The target is an acyl carrier protein from Actinomyces, one of a family of small proteins that carry growing acyl chains between enzymes. The site engaged by the binder, an antibody Fv, consists of helical segments and a short loop, with acidic side chains beside exposed hydrophobic ones.

Target sequence: MGHNAPAPTDDGAPGPSQPKERAVADTAEILSVITQIVAEEAALAPEAVTRDSRFAQDLDIDSLGLLTIATQVEERLDVTLDDSLIPTLPTVGALVDLVAAQRA

Starting design: VH: EVTLKESGPALVKPTQTLTLTCTFSGFSSSTAGGAMGWIRQPPGKALEWLANIHRRDFKSYNPSLKNRLTISKDTSKNQVVLTMTNMDPVDTATYYCARERIFRFDVWGQGTMVTVSS VL: DIQMTQSPSSLSASVGDRVTITCLASEDVKKFLAWYQQKPGKAPKLLIYAASSLESGVPSRFSGSGSGTDYTLTISSLQPEDFATYYCQQNNIPTVTFGGGTKVEIK

Backbone model:
């Protein structure tokens, strides 16, 4: 029996973790950083800010405040956000998801 | 529920300074007031933005009126104050205060009519 | 200074008509655009923000579209309560500009 040299099948091995599992861990880190930034802008304790927190209705964030948050997010997380999407962000979670998509 | 109410004189003479106050209520105790703006509307005419004041006291003014306008905020009284100098009959309008959040005015006062005449 | 041009300045329509109002900006406003409805003797009421996002409690017959300098408000089937004046508004900080208004009248 000759050695069949295995075709290089998965030697470039798929990533060691599932994409879903990596996205969850990355999203949690992003949420933690964004929560801190948003809490600083809203003058709230970080514990008062959740994914479901609405920038306008719950946090009383105005347009300048949201642009300030976006700038801090870009700086701390080394991302570039599309300005045209900023007016459409209703919640902290929406911002987290936008940043997560840019890092993927 | 957030409410806004404008107050000030109904009649002003030409050259006088108009002072308008917007009193707001219904904010949660965990937040300062949001950005507040003033908009006017001459009878039968379009809306004209005058000024905004933001949470961090950043102020912006209609460029064509900037030399005549001053906006300030007193969060301890839940008030925003607009002054407009050198009033003229063309400044006759309904004056609204409104709350600005996320690039739109989502709450408006009912407005106060100001007439400028001799 | 960004200027906003609304057209038409007025229109006549019947209940059930599709109504389209346009707003042209003198420069790109990046979808920082809102639409308001105003009835006589009343304060304006927000309908649309971020060019196309519907404000809570606003009927789904209202829709907004556009990008760059060209924006549109559409009422898909005009109702009796929709006879009013409509304003567009840009808020590309630091300045805010309203359009000249479009009066929608009963035919």
């Amino acid at each position: 029996m000759g050695h069949n040299a295995p075709a290089p099948t998965d030697d470039g091995a798929p990533g060691p973790s599932q994409p879903k599992e990596r996205a969850v861990a990355d999203t949690a880190e992003i949420l933690s950083v964004i929560t801190q930034i948003v809490a600083e802008e809203a003058a709230l304790a970080p514990e008062a800010v959740t994914r479901d927190s609405r920038f306008a209705q719950d946090l009383d964030i105005d347009s300048l405040g949201l642009l300030t948050i976006a700038t801090q997010v870009e700086e701390r997380l080394d991302v570039t956000l599309d300005d045209s999407l900023i007016p459409t962000l209703p919640t902290v979670g929406a911002l987290v998801d936008l940043v997560a998509a840019q890092r993927a | 529920e957030v409410t806004l109410k404008e107050s000030g004189p109904a009649l002003v003479k030409p050259t006088q300074t108009l002072t308008l106050t917007c009193t707001f209520s219904g904010f949660s105790s965990s937040t300062a007031g949001g950005a507040m703006g003033w908009i006017r509307q001459p009878p039968g005419k379009a809306l004209e933005w005058l000024a905004n004041i933001h949470r961090r006291d950043f102020k912006s003014y209609n460029p064509s009126l900037k030399n005549r306008l001053t906006i300030s905020k007193d969060t301890s009284k839940n008030q925003v104050v607009l002054t407009m100098t050198n009033m003229d009959p063309v400044d006759t309008a309904t004056y609204y205060c409104a709350r600005e959040r996320i690039f739109r005015f989502d709450v408006w006062g009912q407005g106060t009519m100001v007439t400028v005449s001799s | 200074d960004i200027q906003m041009t609304q057209s038409p300045s007025s229109l006549s329509a019947s209940v059930g008509d599709r109504v389209t109002i346009t707003c042209l900006a003198s420069e790109d406003v990046k979808k920082f655009l809102a639409w308001y409805q105003q009835k006589p003797g009343k304060a304006p009421k927000l309908l649309i923000y971020a060019a196309s996002s519907l404000e809570s409690g606003v009927p789904s017959r209202f829709s907004g579209s556009g990008s760059g300098t060209d924006y549109t408000l559409t009422i898909s089937s005009l109702q009796p309560e929709d006879f009013a004046t409509y304003y567009c508004q840009q808020n590309n900080i630091p300045t805010v500009t309203f359009g000249g208004g479009t009066k929608v009248e009963i035919k």

All structures and outcomes are model predictions, and experiments might show otherwise. Numbering is sequential along each chain. Binder residues are marked VH or VL, and numbered residues without either mark belong to the target.

## Step 1: VH Ile102

Predicted binding by the VH isoleucine 102 to valine variant resembles that of the starting design, which remains the current lead. In CDR-H3, isoleucine rests against Ala56, Ile61 and Leu66 of the target. Valine, one carbon smaller, meets Phe55 and Ala56 and forms a backbone-to-backbone hydrogen bond with Ile61. Contacts gained elsewhere, including VH His54 against Asp62, may offset its shorter reach.

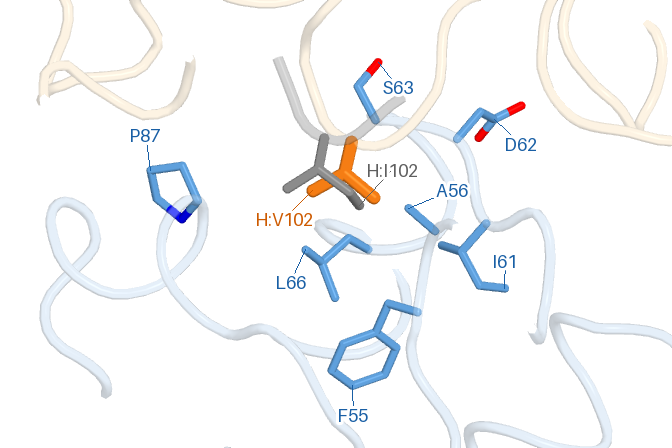
VH isoleucine 102 (gray) to valine (orange), with target residues including Phe55, Ala56, Ile61 and Leu66 in blue. Here and below, any dashes link polar atoms that lie close in one sampled model; the text counts only contacts that most of the models share.

## Step 2: VH Phe103

Given VH phenylalanine 103 to arginine, the variant is expected to fall far short of the current lead in binding. The CDR-H3 ring lies against Ser63, Leu67, Ile86 and Pro87. The arginine variant cannot be placed reliably, plausibly because this mostly nonpolar patch offers nothing to compensate for burying a charge.

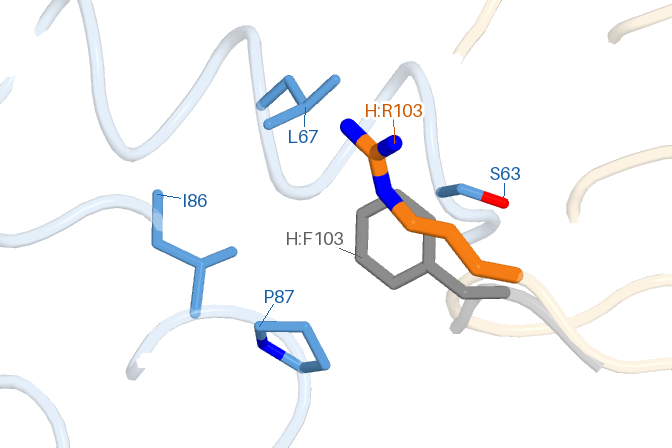
VH phenylalanine 103 to arginine, overlaid on the earlier pose, with Ser63, Leu67, Ile86 and Pro87.

## Step 3: VH Gly33

The computed outcome of VH glycine 33 to asparagine is a loss of binding. This CDR-H1 glycine only grazes Asp60, and the variant has no dependable bound structure. The loop may need glycine's small size or backbone freedom.

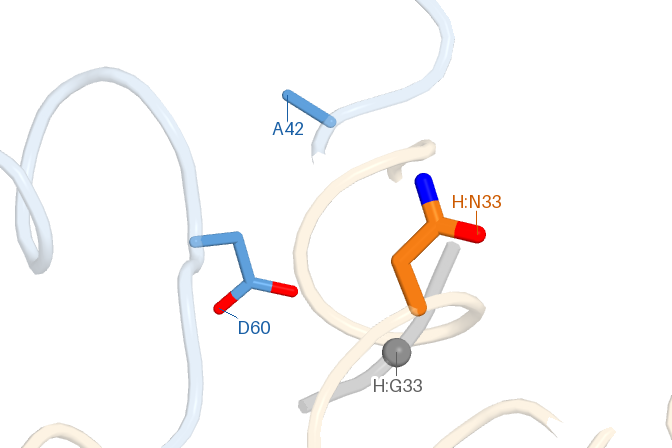
VH glycine 33 to asparagine, with Ala42 and Asp60.

## Step 4: VH Arg55

With VH arginine 55 to proline, predicted binding weakens sharply. In CDR-H2, arginine hydrogen-bonds to the Glu41 backbone, leans on Ala42 and bonds through its own backbone to Asp62. Proline lacks both the long polar side chain and an amide hydrogen, which may explain why no reliable complex emerges.

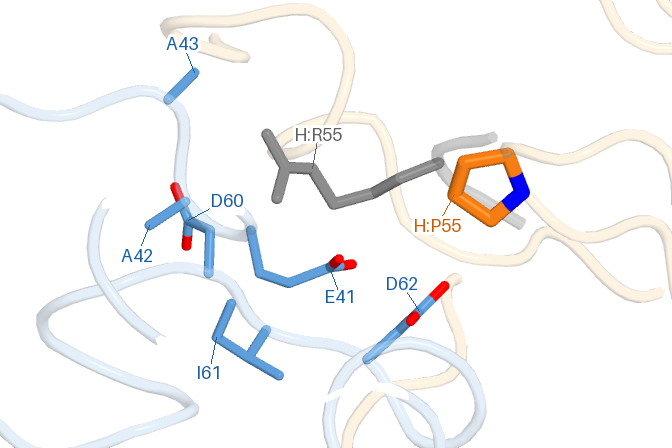
VH arginine 55 to proline, with Glu41, Ala42, Asp60 and Asp62.

## Step 5: VH Arg56

The next mutation is VH arginine 56 to asparagine. This variant is predicted to bind more strongly than the current lead and replaces it. The CDR-H2 arginine forms a salt bridge with Glu41, whereas asparagine merely brushes Leu64. VH Arg55 also loses its hydrogen bond to the Glu41 backbone. These losses do not explain the gain, although exposed salt bridges often contribute little once the cost of shedding water is paid.

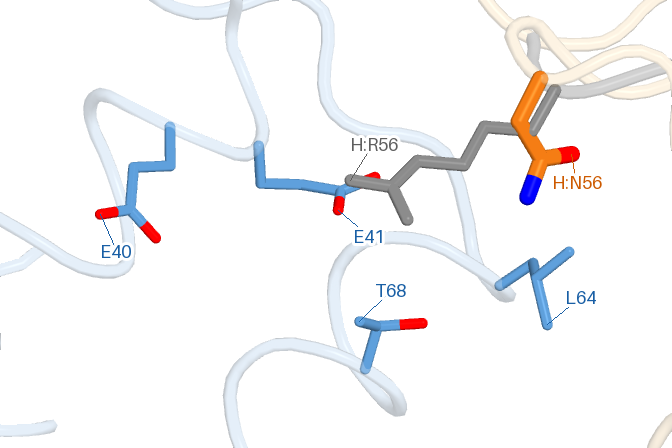
VH arginine 56 to asparagine, with Glu40, Glu41, Leu64 and Thr68.

## Step 6: VH Arg55

VH arginine 55 to proline, now beside VH Asn56, appears to impair modelled binding severely. Here arginine contacts Ala42 and hydrogen-bonds to that residue's backbone, while keeping its own backbone bond to Asp62. Proline again leaves the placement uncertain, suggesting that it is unsuitable with either neighbor.

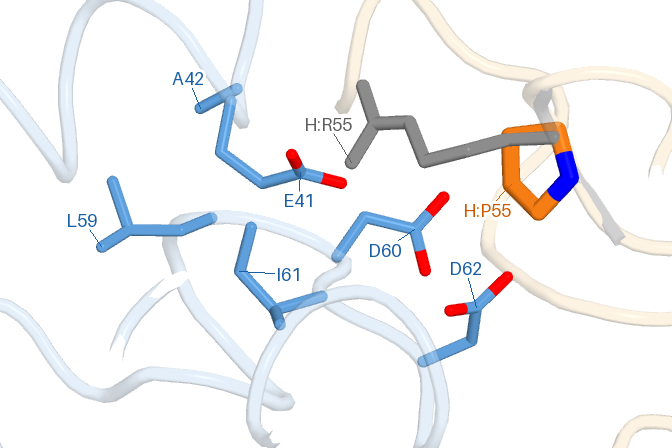
VH arginine 55 to proline, overlaid on the earlier pose, with Ala42, Asp60 and Asp62.

## Step 7: VH His54

Predicted binding by the VH histidine 54 to tyrosine variant surpasses that of the current lead, and the mutation is carried forward. Both CDR-H2 rings lie against Asp62 and Leu64, but only histidine hydrogen-bonds to Asp62. Elsewhere, VH Ile102 gains contact with Pro87 and VL Lys31 with Ser84, while VH Gly34 loses a hydrogen bond to Asp60, and VH Ala35 and VH Arg55 lose packing against Asp62 and Ala42, respectively. The larger ring may seat the binder more favorably overall.

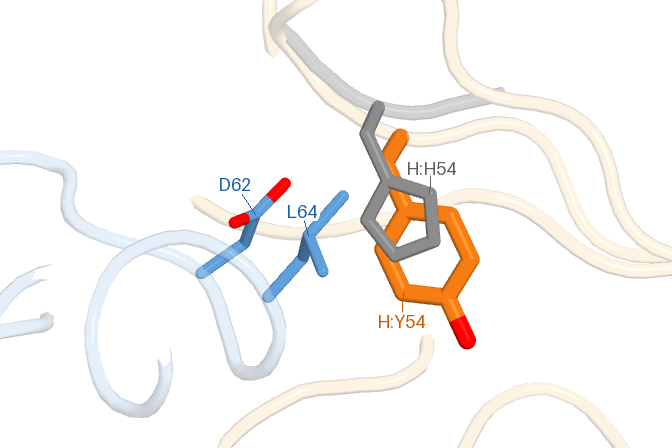
VH histidine 54 to tyrosine, with Asp62 and Leu64.

## Step 8: VH Asn56

Given VH asparagine 56 to arginine, the variant is expected roughly to equal the current lead in binding, so asparagine stays. The reversion trades a glancing contact with Leu64 for packing, a salt bridge and a hydrogen bond, all with Glu41. These apparently bring no net benefit. Asparagine's earlier advantage is not seen alongside VH Tyr54, so it may depend on context.

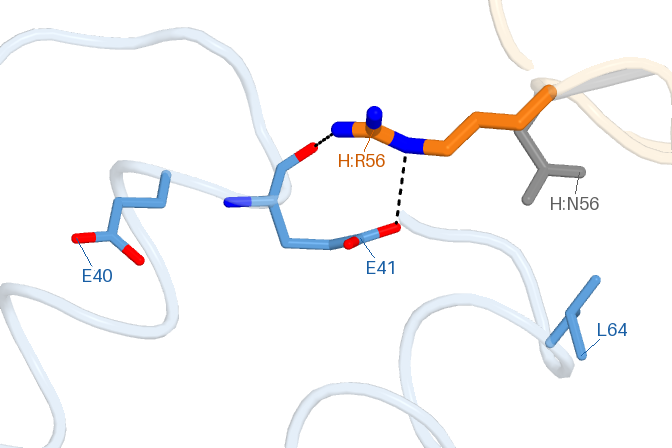
VH asparagine 56 to arginine, with Glu40, Glu41 and Leu64.

## Step 9: VL Lys31

The predicted outcome of VL lysine 31 to leucine is no real change in binding, and lysine is retained. Either side chain at this CDR-L1 position rests against Ser84, which suggests that the contact does not rely on a positive charge.

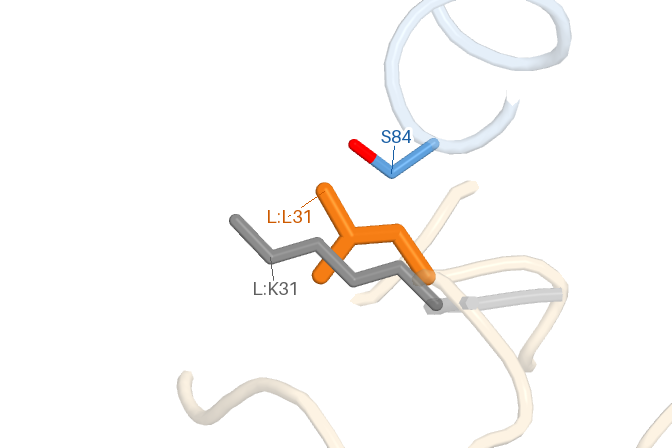
VL lysine 31 to leucine, with Ser84.

## Step 10: VH Arg55

With VH arginine 55 to tryptophan, computed binding weakens greatly. Arginine now hydrogen-bonds to the backbones of Ala42 and Asp60, and through its own backbone to Asp62. The variant finds no well-defined position on the target. Because tryptophan keeps the amide hydrogen that proline lacks, the flexible, cationic side chain itself probably matters at this acidic surface.

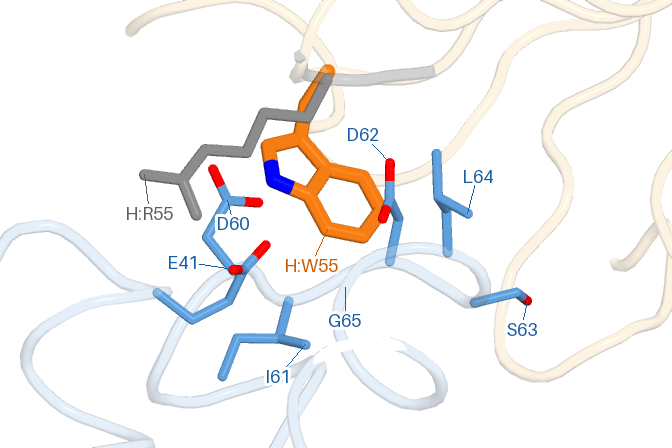
VH arginine 55 to tryptophan, overlaid on the earlier pose, with Glu41, Asp60 and Asp62.

## Step 11: VL Ile93

This step evaluates VL isoleucine 93 to tryptophan, and the variant is predicted to bind more weakly than the current lead. From CDR-L3, isoleucine covers Ser63, Leu64 and Leu67, whereas tryptophan keeps only the leucines. Despite gains elsewhere, hydrogen bonds from VH Thr31 and VH Arg55 to Asp60, and from VH Ile102 to Ser63, disappear. The bulky indole may shift the heavy chain's fit.

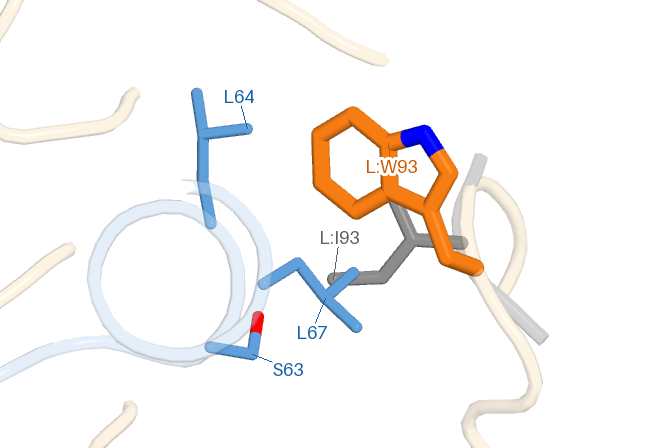
VL isoleucine 93 to tryptophan, with Ser63, Leu64 and Leu67.

## Step 12: VH Phe103

VH phenylalanine 103 to leucine appears to impair predicted binding. Leucine preserves the packing and backbone hydrogen bond with Ser63 but no longer reaches Leu67, Ile86 or Pro87, and a new salt bridge from VH Arg55 to Asp60 does not compensate. Together with the larger loss for arginine, this suggests that the patch needs a side chain both nonpolar and broad.

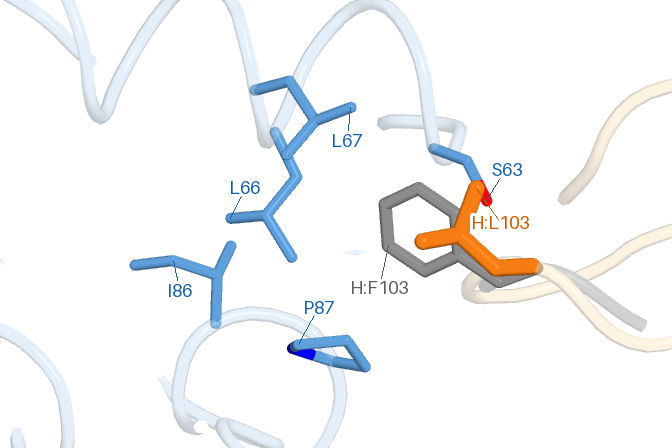
VH phenylalanine 103 to leucine, with Ser63, Leu67, Ile86 and Pro87.

## Step 13: VH Asn56

Modelled binding by the VH asparagine 56 to tyrosine variant trails that of the current lead. Where asparagine skims Leu64, tyrosine hydrogen-bonds to Glu41. Other contacts appear, including a salt bridge from VH Arg101 to Asp60, but VH Thr31 loses its bond to Asp60 and VH Ile102 loses its hold on Ser63 and Pro87. As with arginine, reaching Glu41 brings no evident reward, and the rearrangement may account for the loss.

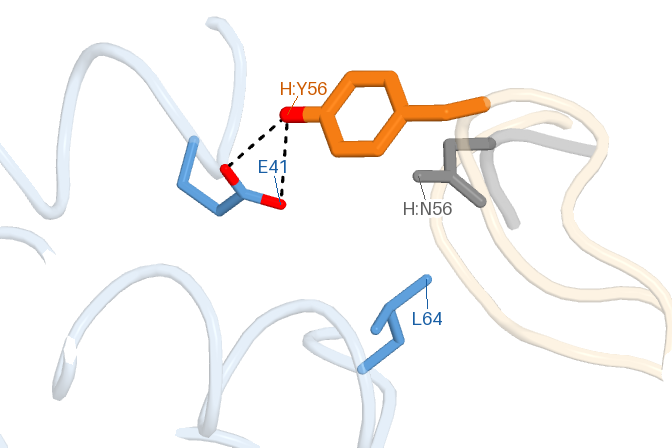
VH asparagine 56 to tyrosine, with Glu41 and Leu64.

## Step 14: VL Val29

Given VL valine 29 to isoleucine, the variant is expected to surpass the current lead in binding, and it takes over that role. Neither residue at this CDR-L1 position makes steady contact with the target. On the other chain, VH Arg55 gains a salt bridge with Asp60. The added carbon may adjust packing beneath the loop, but the contacts do not establish a mechanism.

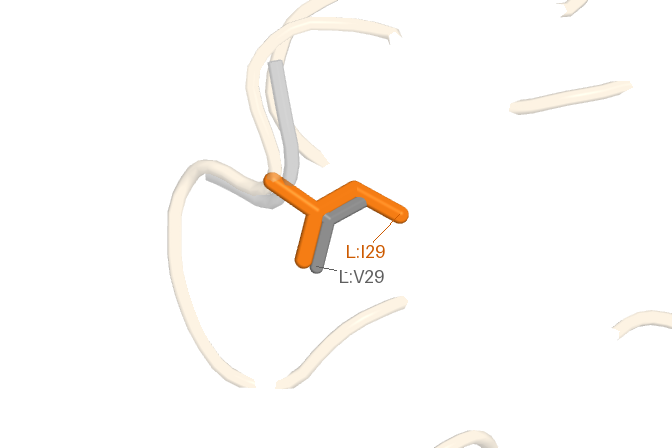
VL valine 29 to isoleucine, with no target residue near enough to be drawn.

## Step 15: VH Ile102

The computed outcome of VH isoleucine 102 to histidine is a loss of binding. Isoleucine sits against Ala56 and Pro87, with a backbone hydrogen bond to Ser63. The variant docks differently, with histidine touching Leu67, hydrogen-bonding to Glu74 and bonding through its backbone to Asp83. Since valine is tolerated in the starting design, the original arrangement seems to prefer a compact aliphatic group to a polar ring.

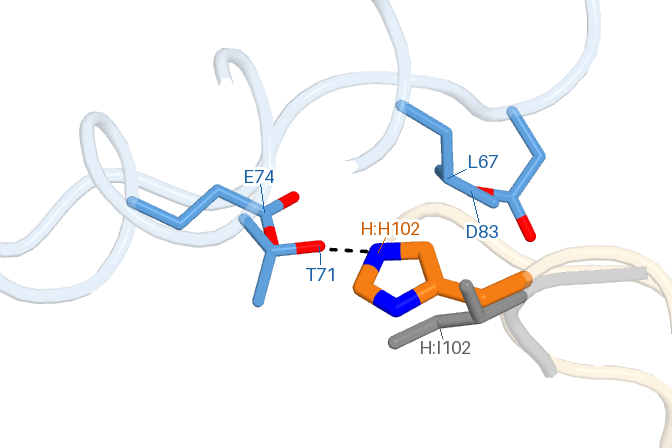
VH isoleucine 102 to histidine, the earlier binder overlaid on the new pose, with Leu67, Thr71, Glu74 and Asp83.

## Step 16: VH Phe58

With VH phenylalanine 58 to leucine, predicted binding weakens sharply. Both CDR-H2 side chains contact Leu64, and the variant even adds contacts from VH Ala35 to Asp62 and from VH Arg55 to the Ala42 backbone. The contacts therefore leave the loss unexplained. The flat ring may cover Leu64 more fully or brace its own loop.

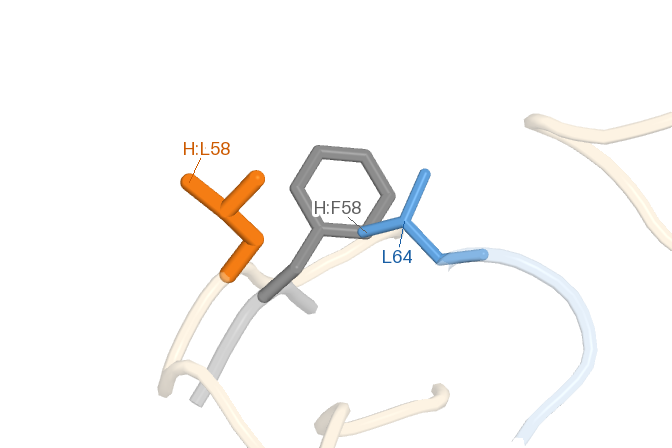
VH phenylalanine 58 to leucine, with Leu64.

## Step 17: VH Ala35

The mutation evaluated here is VH alanine 35 to arginine. This variant is predicted to bind far more weakly than the current lead. The CDR-H1 alanine makes only marginal contact with Asp62, and arginine yields no trustworthy complex. Although a positive charge might seem to suit the aspartate, there is probably too little room for so long a side chain.

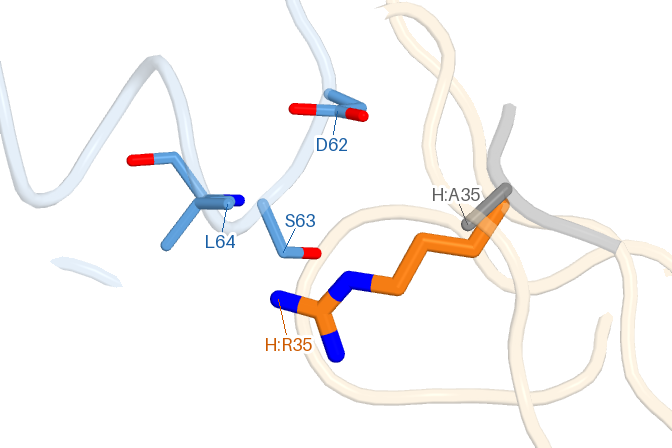
VH alanine 35 to arginine, overlaid on the earlier pose, with Asp62, Ser63 and Leu64.

## Step 18: VH Glu100

VH glutamate 100 to glutamine appears to impair computed binding severely. The CDR-H3 glutamate hydrogen-bonds to Ser63, whereas the glutamine variant cannot be positioned with confidence. The two are nearly the same size, so the charged carboxylate is probably what counts, either as a stronger hydrogen-bond acceptor or as a support for the loop.

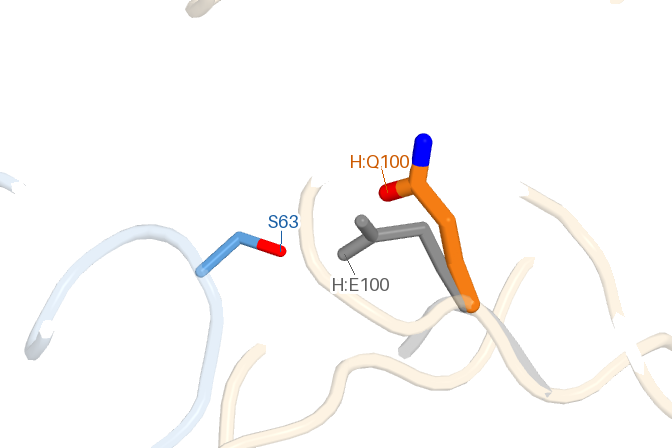
VH glutamate 100 to glutamine, overlaid on the earlier pose, with Ser63.

## Final design and target preferences

The best design is the step 14 variant, combining VH arginine 56 to asparagine, VH histidine 54 to tyrosine and VL valine 29 to isoleucine. It is predicted to bind far better than the starting design, and its interface is modelled with moderate confidence.

Final design: VH: EVTLKESGPALVKPTQTLTLTCTFSGFSSSTAGGAMGWIRQPPGKALEWLANIYRNDFKSYNPSLKNRLTISKDTSKNQVVLTMTNMDPVDTATYYCARERIFRFDVWGQGTMVTVSS VL: DIQMTQSPSSLSASVGDRVTITCLASEDIKKFLAWYQQKPGKAPKLLIYAASSLESGVPSRFSGSGSGTDYTLTISSLQPEDFATYYCQQNNIPTVTFGGGTKVEIK

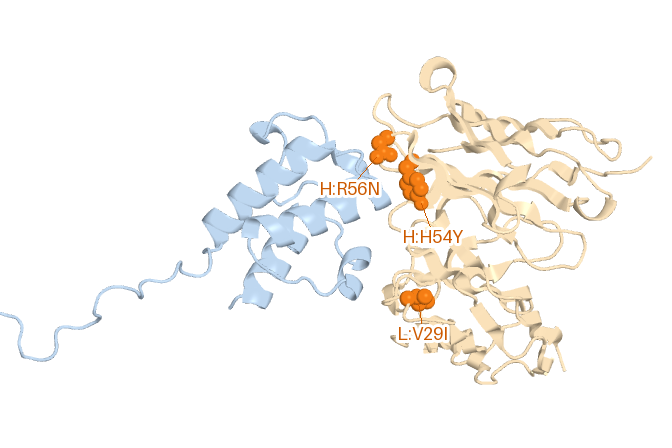
The final complex, with the target pale blue, the binder pale orange and side chains that differ from the start as orange spheres.

The predictions favor well-fitted nonpolar cover for the target's hydrophobic surface. This means phenylalanine at VH 103 across Leu67, Ile86 and Pro87, tyrosine at VH 54 and phenylalanine at VH 58 against Leu64, isoleucine or valine at VH 102, and isoleucine rather than tryptophan at VL 93. On the polar stretch from Asp60 to Ser63, they favor arginine at VH 55 for the aspartates and glutamate at VH 100 for the serine, with small residues at VH 33 and VH 35.

Away from these central contacts, the predictions favor isoleucine at VL 29, accept lysine or leucine at VL 31, and rate asparagine at VH 56 at least as highly as arginine and above tyrosine. They argue against replacing either phenylalanine with leucine, putting a charge at VH 103 or histidine at VH 102, placing proline or tryptophan at VH 55, neutralizing VH Glu100, or crowding CDR-H1. An added salt bridge or hydrogen bond, particularly to Glu41, is not by itself a reason to expect stronger binding.